Student: The target is an Rpn family recombination-promoting nuclease/putative transposase from the Klebsiella/Raoultella group, possibly just one domain: DDELRASHSDILYSLQTQAGEGYIYLLIEHQSSADRHMAFRLMRYAIAAMQRHLDKGHTQLPLVIPLLFYHGRVSPWPYPMCWLAGFADPDIARRIYGEDFPLINITSTP

The starting binder is an antibody Fv, with heavy chain (HC) and light chain (LC) each numbered sequentially: VH: EVQLQESGPSLVKPSQTLSLTCSVTGDSITFDFWSWIRKFPGNKLEYMGYILLGIITNYHPSLKSRISITRDTSKNQHYLQLSSVTTEDTATYYCANLLIPYWGEGTLVTVSA VL: DIVLTQSPATLSVTPGDSVSLSCRASQSVPGFFHWYQQKSHESPRLLIKYATTLESGIPSRFSGSGSGTDFTLSINSVETEDFGMYFCQQSSIISSTFGGGTKLEIK

This is the structural model for those sequences.
């Protein structure tokens, strides 16, 4: 949130959907330069909104739709809007974050 | 640029369902929030509602029981259905986008016996 | 719902006058705010988008200002083609609403 205060405004909208409460996270960016990791920032904020939803006592993760409205001087927008494209090896990143994380269970069981 | 074009019947009888189609063409700024607006005789404007991602809808409270907005991404079209119409639903109907102020040219729909 | 109140309802001027049209929102408008012109028998014409951005093809005598709850459309040196109705609109994810309009007419 500290980075948001410097150059932009953000709004989290809650909506009732067919699948329950969802959210739209609107980021309005006024900076003259484009942030190469904007998609990661949006993902970070979407996860924070998901966490706040769980903190209210809900048991399922909500859909959070991040939107960027850019009012800066850079046009067209020069960076990927998929956060996974920001990794050095995007294909490996998709496997790590899109599949089950490894579980190494050292608990003794019968 | 983005172009929006409404199509559908210009005359509908009371108690029937008004059905309109919006066709969208143009550049990559055709992201979601596909919407309908109407202008009544007397020039009052009403934002009817929108659809997002084909599944998230938000409708004007007075229309909530009668309105349905849907879309077909493969045809780049979205649709308005307004059931149980009365003469008070006579208006010019515009397709639009909630956040980007693009409007179609509008189509007059008259509800009369 | 955010209510938009436009004032004055009617503004009578002579071509060459400079005028300001007001739109006041019942709550802060954090989303998008736009100004339109509508002449008889025509579709609304976008003048100013996002409160201050002049739409392409609109004469530079039009300008928009304001934020939060108070918004102004200014016309510097009104021309005869400028007479007609002017509407404000706000859009938020929750709703979009329109003002009741200001009629700009020749004195």
């Amino acid at each position: 949130d500290d980075e948001l205060r410097a150059s932009h405004s953000d709004i989290l909208y809650s909506l009732q959907t067919q699948a329950g409460e969802g959210y739209i996270y609107l980021l309005i960016e006024h900076q003259s330069s484009a942030d190469r990791h904007m998609a990661f920032r949006l993902m970070r904020y979407a996860i924070a909104a998901m966490q706040r939803h769980l903190d209210k006592g809900h048991t399922q993760l909500p859909l959070v739709i991040p939107l960027l409205f850019y009012h800066g001087r850079v046009s067209p927008w020069p960076y990927p809007m998929c956060w996974l494209a920001g990794f050095a090896d995007p294909d490996i990143a998709r496997r790590i974050y899109g599949e089950d994380f490894p579980l190494i269970n050292i608990t003794s069981t019968p | 640029e983005v172009q929006l074009q409404e199509s559908g019947p210009s005359l509908v009888k009371p108690s029937q369902t008004l059905s309109l189609t919006c066709s969208v063409t143009g550049d990559s700024i055709t992201f979601d929030f596909w919407s309908w607006i109407r202008k009544f005789p007397g020039n009052k404007l009403e934002y009817m509602g929108y659809i997002l991602l084909g599944i998230i809808t938000n409708y004007h409270p007075s229309l909530k029981s009668r309105i349905s907005i849907t879309r077909d991404t493969s045809k780049n079209q979205h649709y308005l259905q307004l059931s149980s119409v009365t003469t008070e639903d006579t208006a010019t109907y515009y397709c639009a986008n909630l956040l980007i102020p693009y409007w179609g040219e509008g189509t007059l729909v008259t509800v009369s016996a | 719902d955010i209510v938009l109140t436009q004032s004055p309802a009617t503004l009578s001027v002579t071509p060459g006058d400079s005028v300001s049209l007001s739109c006041r929102a019942s709550q802060s408008v954090p989303g998008f705010f736009h100004w339109y012109q509508q002449k008889s028998h025509e579709s609304p014409r976008l003048l100013i988008k996002y409160a201050t951005t002049l739409e392409s093809g609109i004469p530079s005598r039009f300008s928009g200002s304001g934020s939060g709850t108070d918004f102004t459309l200014s016309i510097n040196s009104v021309e005869t083609e400028d007479f007609g109705m002017y509407f404000c609109q706000q859009s938020s994810i929750i709703s979009s609403t329109f003002g009741g309009g200001t009629k700009l007419e020749i004195k």

Where does it sit?

Tutor: Every structure and binding change here is computed, not measured, and reflects how a structure prediction model rates each variant's interface. The site is a largely hydrophobic set of target strands, including Y13, L15, I24, L26, I28, I65, L67 and F69, bordered by loop residues T17, Q18, L63 and H71. HC loops cover T17, I24, I65 and L67, while LC loops reach Y13, L26, F69 and H71. Each step is compared with the parent, the best design so far.

Student: What happens with LC G to I at position 31 and S to D at position 92?

Tutor: Predicted affinity is higher, and this becomes the parent. In CDR-L1, glycine has no stable contact, whereas isoleucine lies against target I28 and F69. In CDR-L3, serine only grazes target Y13, whereas aspartate packs against it and forms a hydrogen bond. Either substitution could account for the gain.

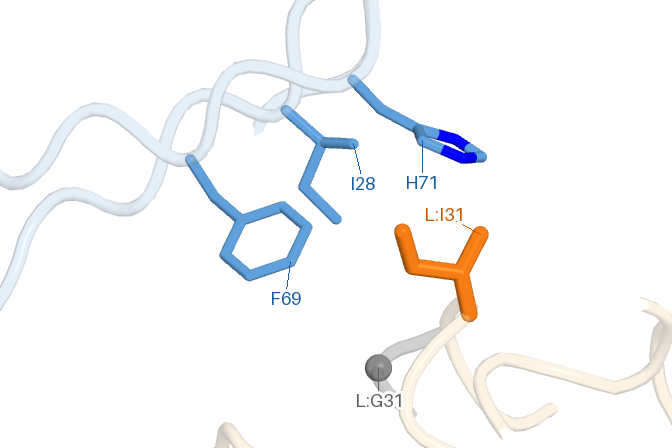
LC G to I at position 31 near target I28, F69 and H71, with the old binder laid onto the new pose (old side chain gray, new orange, target blue). Here and below, any dashes link polar atoms that lie close in one sampled model; the text counts only contacts that most of the models share.

Student: And HC I to F at position 56, with LC I to S at position 93?

Tutor: The pair is expected to reduce affinity sharply. The parent's HC I56 rests on target T17 and I65, and LC I93 on Y13. The variant has no reliable pose, so crowding by the ring and lost packing at serine are only possibilities.

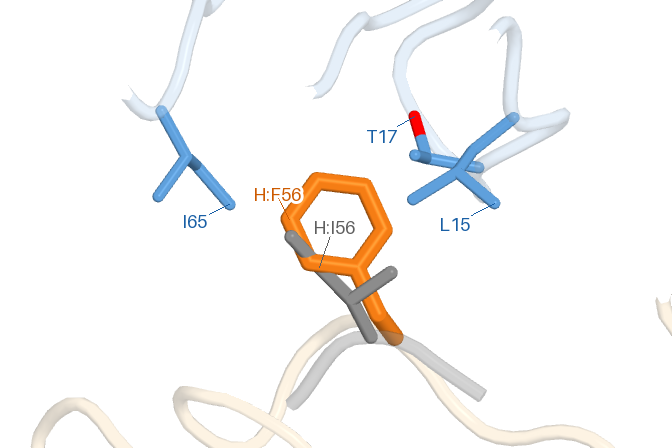
HC I to F at position 56, with target L15, T17 and I65.

Student: How about HC F to I at position 33 and LC Y to W at position 50?

Tutor: Predicted affinity is essentially unchanged, so the parent stays. In CDR-H1, isoleucine gives up phenylalanine's packing on target I24 and only brushes L67. In CDR-L2, tryptophan meets target F69 as tyrosine does, though LC I31 loses F69. HC 33 apparently need not be aromatic.

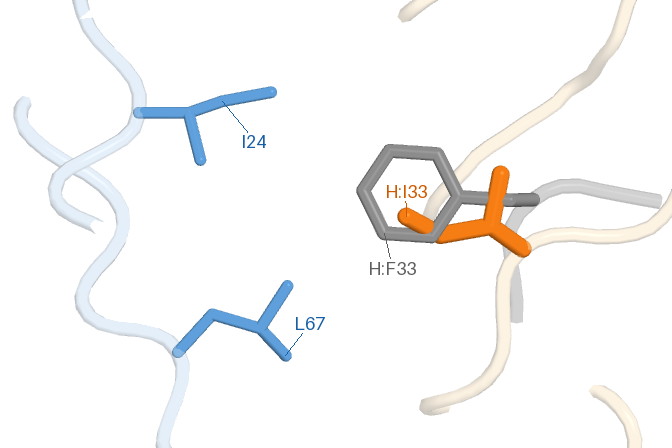
HC F to I at position 33, with target I24 and L67.

Student: What about HC L to T at position 99 and LC F to R at position 32?

Tutor: They are predicted to destabilize the complex greatly, leaving no dependable pose. HC L99, in CDR-H3, only skims target L67, but LC F32 sits on L26, I28 and F69. Putting a charge on that nonpolar patch is the likelier cost.

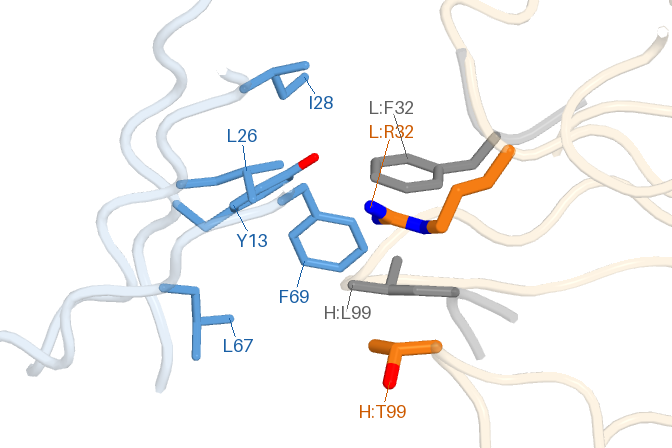
LC F to R at position 32 and HC L to T at position 99, with target Y13, L26, I28, L67 and F69.

Student: Suppose CDR-H2 takes HC I to D at position 55 and I to R at position 56?

Tutor: Predicted affinity is far lower. HC I55 has no lasting contact in this parent, while I56 lies on target T17 and I65. The variant cannot be placed confidently, but charged groups probably suit this partly hydrophobic edge poorly.

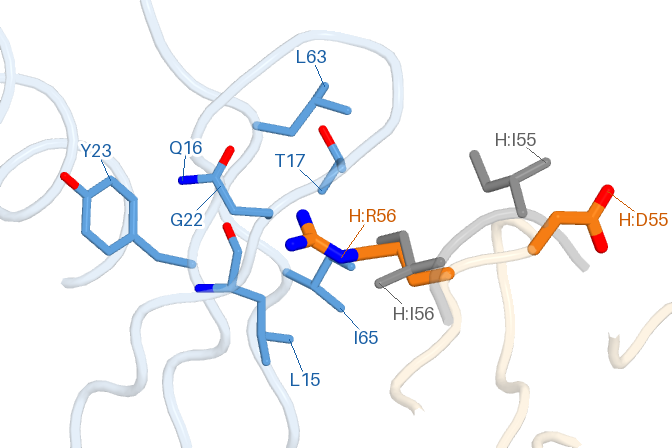
HC I to R at position 56 and I to D at position 55, laid onto the parent's pose, with target L15, Q16, T17, G22, Y23, L63 and I65.

Student: And HC I to V at position 56, with LC I to L at position 94?

Tutor: These are expected to enhance affinity, and both carry forward. Valine keeps target T17 and trades I65 for L15. Leucine keeps target Y13 and also reaches L15. HC I55 gains a backbone-to-backbone hydrogen bond with target Q18, perhaps because the smaller neighbor lets the loop settle.

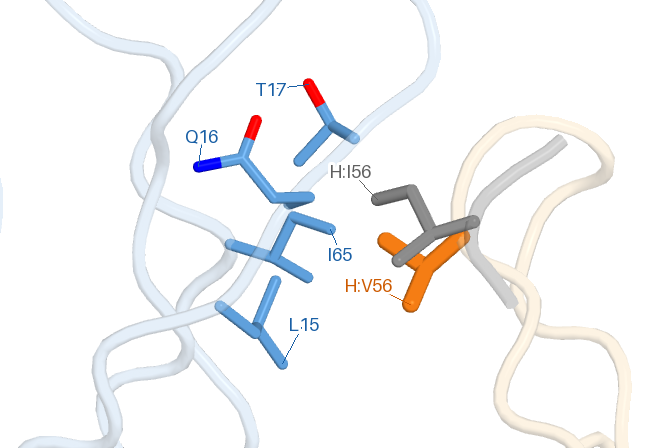
HC I to V at position 56, with target L15, Q16, T17 and I65.

Student: What follows from HC F to D at position 33 and V to Y at position 56?

Tutor: Predicted affinity falls steeply, and no trustworthy pose emerges. Aspartate replaces a ring packed on target L67, and tyrosine replaces the compact valine on L15 and T17. Buried charge, excess bulk or both may be responsible.

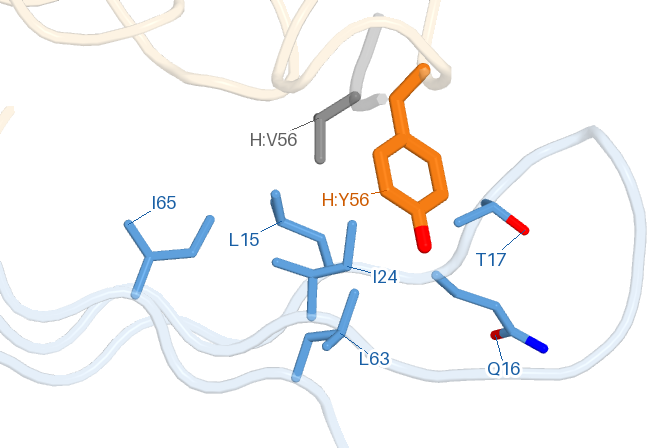
HC V to Y at position 56, with target L15, Q16, T17, I24, L63 and I65.

Student: Consider HC F to Y at position 33 and L to F at position 53.

Tutor: The complex is predicted to be much less stable. Tyrosine loses target L67, while phenylalanine keeps leucine's contact with I65. The hydrogen bonds to target Q18 and Y13 both disappear, suggesting that the added hydroxyl or bulk shifts the whole interface.

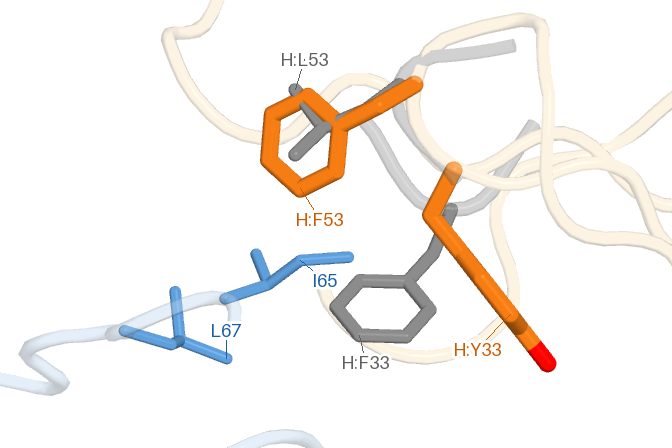
HC L to F at position 53 and F to Y at position 33, with target I65 and L67.

Student: What of HC L to T at position 53 and I to V at position 55?

Tutor: Predicted affinity is lower. Both original residues pack against target I65, and neither replacement does. Valine also loses the backbone bond to target Q18 and merely grazes L63. The shorter side chains seem unable to cover this patch.

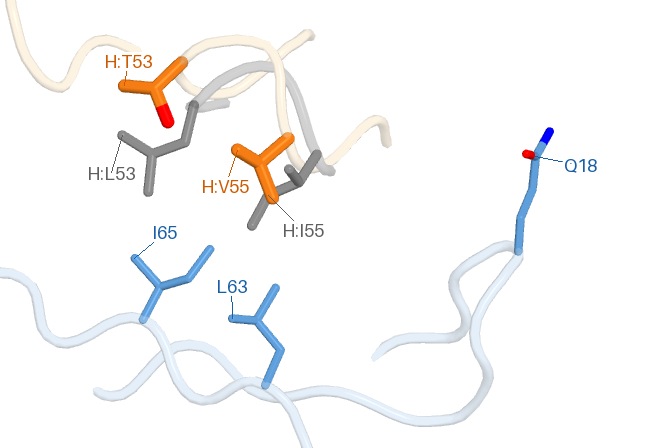
HC I to V at position 55 and L to T at position 53, with target Q18, L63 and I65.

Student: And HC V to F at position 56, with LC S to T at position 96?

Tutor: This is expected to reduce affinity. Phenylalanine keeps target L15 and T17 and adds L63 and I65, but HC I55 loses its bond to Q18. Neither residue at LC 96 makes steady contact. Extra packing may not repay a disturbed backbone pairing.

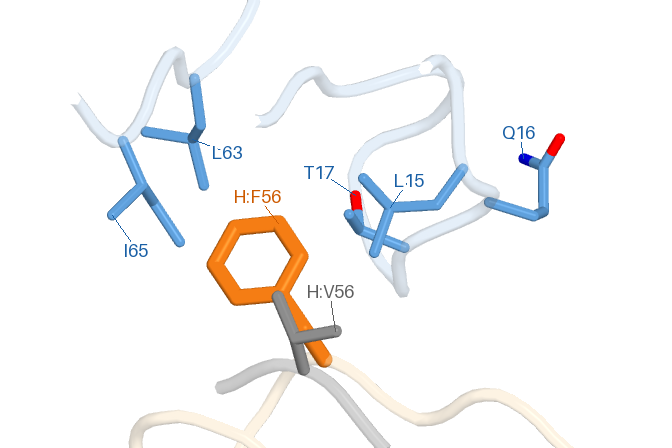
HC V to F at position 56, with target L15, Q16, T17, L63 and I65.

Student: Take HC G to D at position 54, with LC T to I at position 53, D to E at position 92 and L to P at position 94.

Tutor: Together they are predicted to destabilize the complex. Proline loses leucine's packing on target Y13 and L15, and glutamate keeps only the hydrogen bond to Y13. Faint contacts from HC 54 to target Q18 and LC 53 to H71 vanish, as does HC F33's packing on L67. No single cause can be separated out.

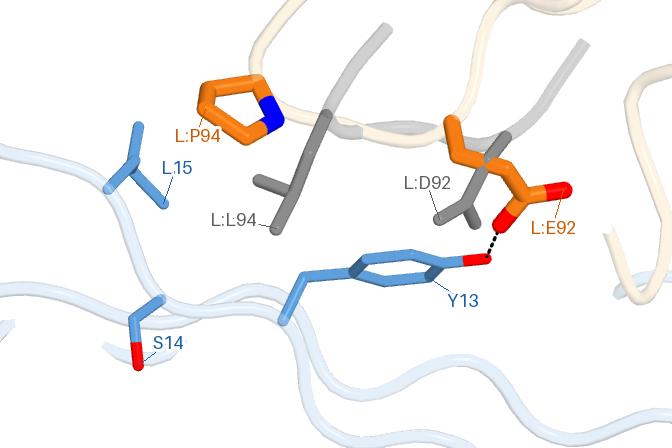
LC L to P at position 94 and D to E at position 92, with target Y13, S14 and L15.

Student: How do HC L to V at position 99 and LC Y to R at position 50 fare?

Tutor: Predicted affinity is much lower, with no convincing pose. HC L99 is only lightly in touch with target L67 and F69, whereas LC Y50 packs against F69. Exchanging that ring for a charge plausibly hurts, though both variants altering HC 99 fare badly, so it may matter too.

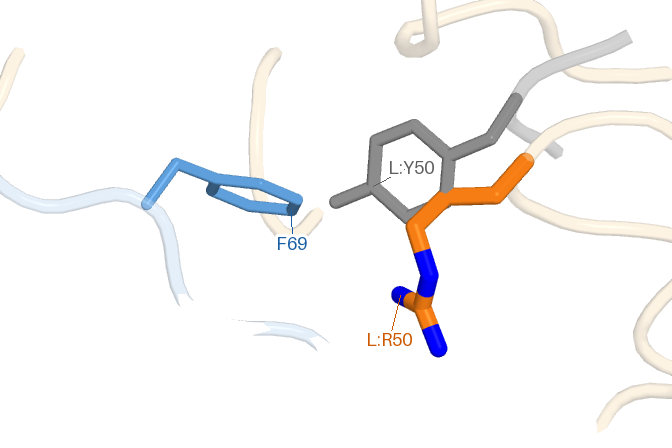
LC Y to R at position 50, with target F69.

Student: And HC L to A at position 52, with L to V at position 53?

Tutor: A large drop in affinity is predicted. Alanine loses leucine's contacts with target I24 and I65, although valine retains I65. LC I31 also leaves target I28, and LC L94 leaves L15. Alanine probably leaves a hydrophobic gap.

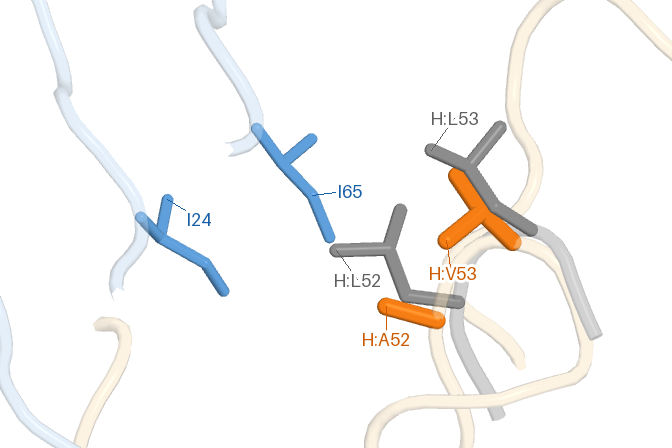
HC L to V at position 53 and L to A at position 52, with target I24 and I65.

Student: What about HC F to L at position 33, L to F at position 52, L to F at position 98 and I to V at position 100?

Tutor: The set is predicted to stabilize the complex and becomes the parent. HC F52 keeps target I24 and I65 and extends to L67, which the smaller HC L33 now only brushes. HC I55 adds packing on target Q18. HC 98 and 100 make no steady contact before or after. The ring at 52 is a plausible contributor, but is not isolated.

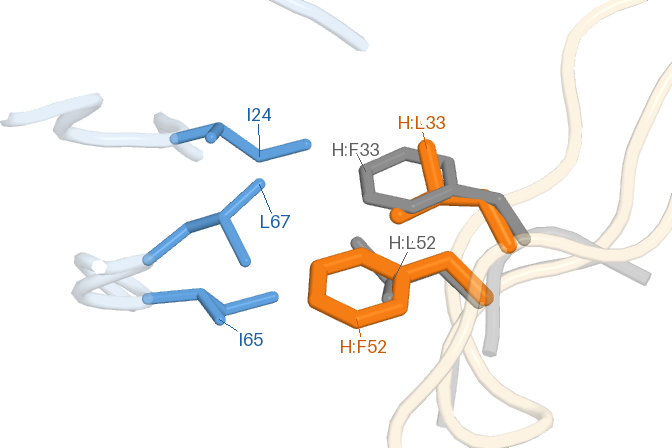
HC L to F at position 52 and F to L at position 33, with target I24, I65 and L67.

Student: Suppose we take HC I to L at position 55 and LC F to I at position 32?

Tutor: That is expected to reduce affinity substantially. Leucine keeps the backbone bond to target Q18 but loses packing on Q18 and I65. Isoleucine keeps target F69 but loses L26 and I28. LC I31 picks up L26, while LC L94 loses L15. Shape seems to matter as well as hydrophobicity.

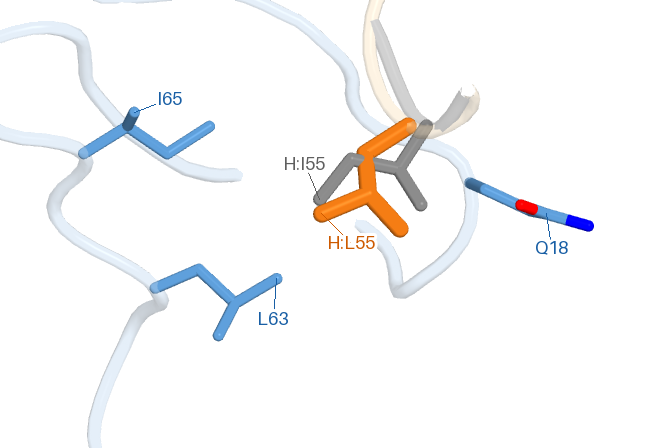
HC I to L at position 55, with target Q18, L63 and I65.

Student: And HC F to L at position 52, with LC E to D at position 55, D to S at position 92 and L to E at position 94?

Tutor: Predicted affinity is far lower. Leucine holds target I24 but loses I65 and L67. Serine and glutamate still touch target Y13, but the hydrogen bond and L15 packing are gone. LC 55 stays out of contact. LC I93 gains target I24, while HC I55 loses packing on Q18 and I65. These scattered losses probably add up.

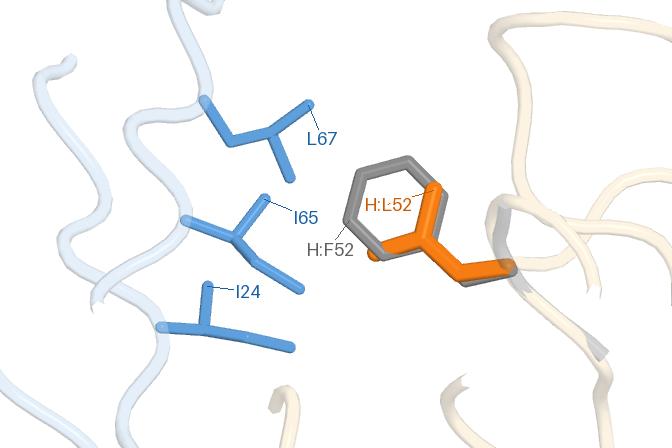
HC F to L at position 52, with target I24, I65 and L67.

Student: What happens with LC I to G at position 31 and L to S at position 94?

Tutor: They are predicted to destabilize the complex severely. In this parent, LC I31 rests on target H71, and LC L94 on Y13 and L15. The variant's pose is too uncertain to read, but both substitutions remove nonpolar surface.

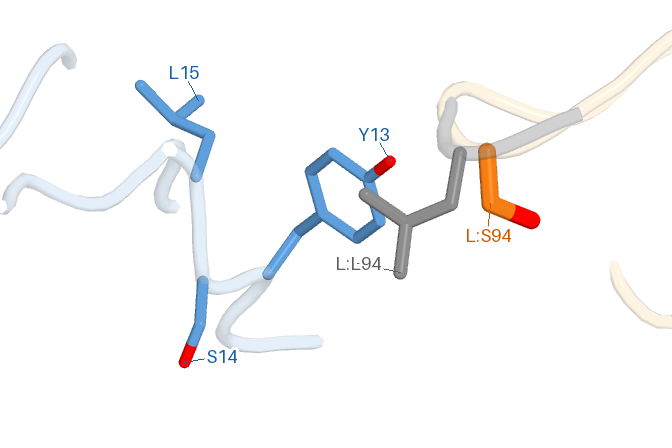
LC L to S at position 94, with target Y13, S14 and L15.

Student: And HC L to Y at position 53, with LC I to M at position 31?

Tutor: Predicted affinity is lower. Tyrosine meets target I65 as leucine does, and methionine keeps H71 while adding I28 and F69. The contacts do not explain the decline.

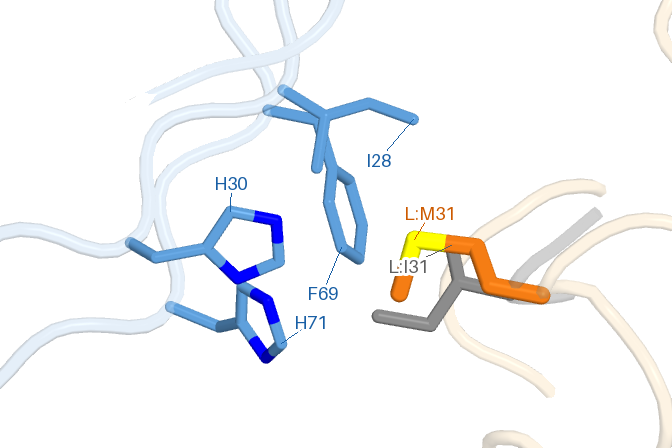
LC I to M at position 31, with target I28, H30, F69 and H71.

Student: Which design comes out best?

Tutor: The one carrying HC L33, F52, V56, F98 and V100 with LC I31, D92 and L94. Its predicted affinity is far higher than the start's, though its modelled interface is only moderately confident.

Its sequence is: VH: EVQLQESGPSLVKPSQTLSLTCSVTGDSITFDLWSWIRKFPGNKLEYMGYIFLGIVTNYHPSLKSRISITRDTSKNQHYLQLSSVTTEDTATYYCANFLVPYWGEGTLVTVSA VL: DIVLTQSPATLSVTPGDSVSLSCRASQSVPIFFHWYQQKSHESPRLLIKYATTLESGIPSRFSGSGSGTDFTLSINSVETEDFGMYFCQQSDILSSTFGGGTKLEIK

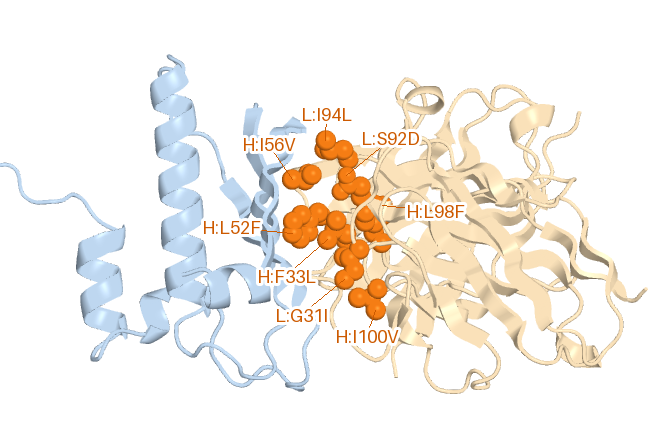
The final complex, with the target pale blue, the binder pale orange and side chains differing from the start as orange spheres.

Student: So what does this target want from a binder?

Tutor: The predictions favor closely fitted hydrophobic side chains, supported by hydrogen bonds. In the HC, that means phenylalanine at 52 across target I24, I65 and L67, leucine at 53 on I65, isoleucine at 55 with its backbone paired to Q18, and a small valine at 56 on L15 and T17. In the LC, they favor aromatics at 32 and 50 around target F69, isoleucine at 31 near H71, aspartate at 92 bonded to Y13, isoleucine at 93 on Y13, and leucine at 94 bridging Y13 and L15.

They disfavor charges on the hydrophobic patches, rings at HC 53 or 56, polar groups at HC 33, and trimming HC 52, 53 or 55 or LC 94. Because the substitutions come in groups, each individual preference remains an inference.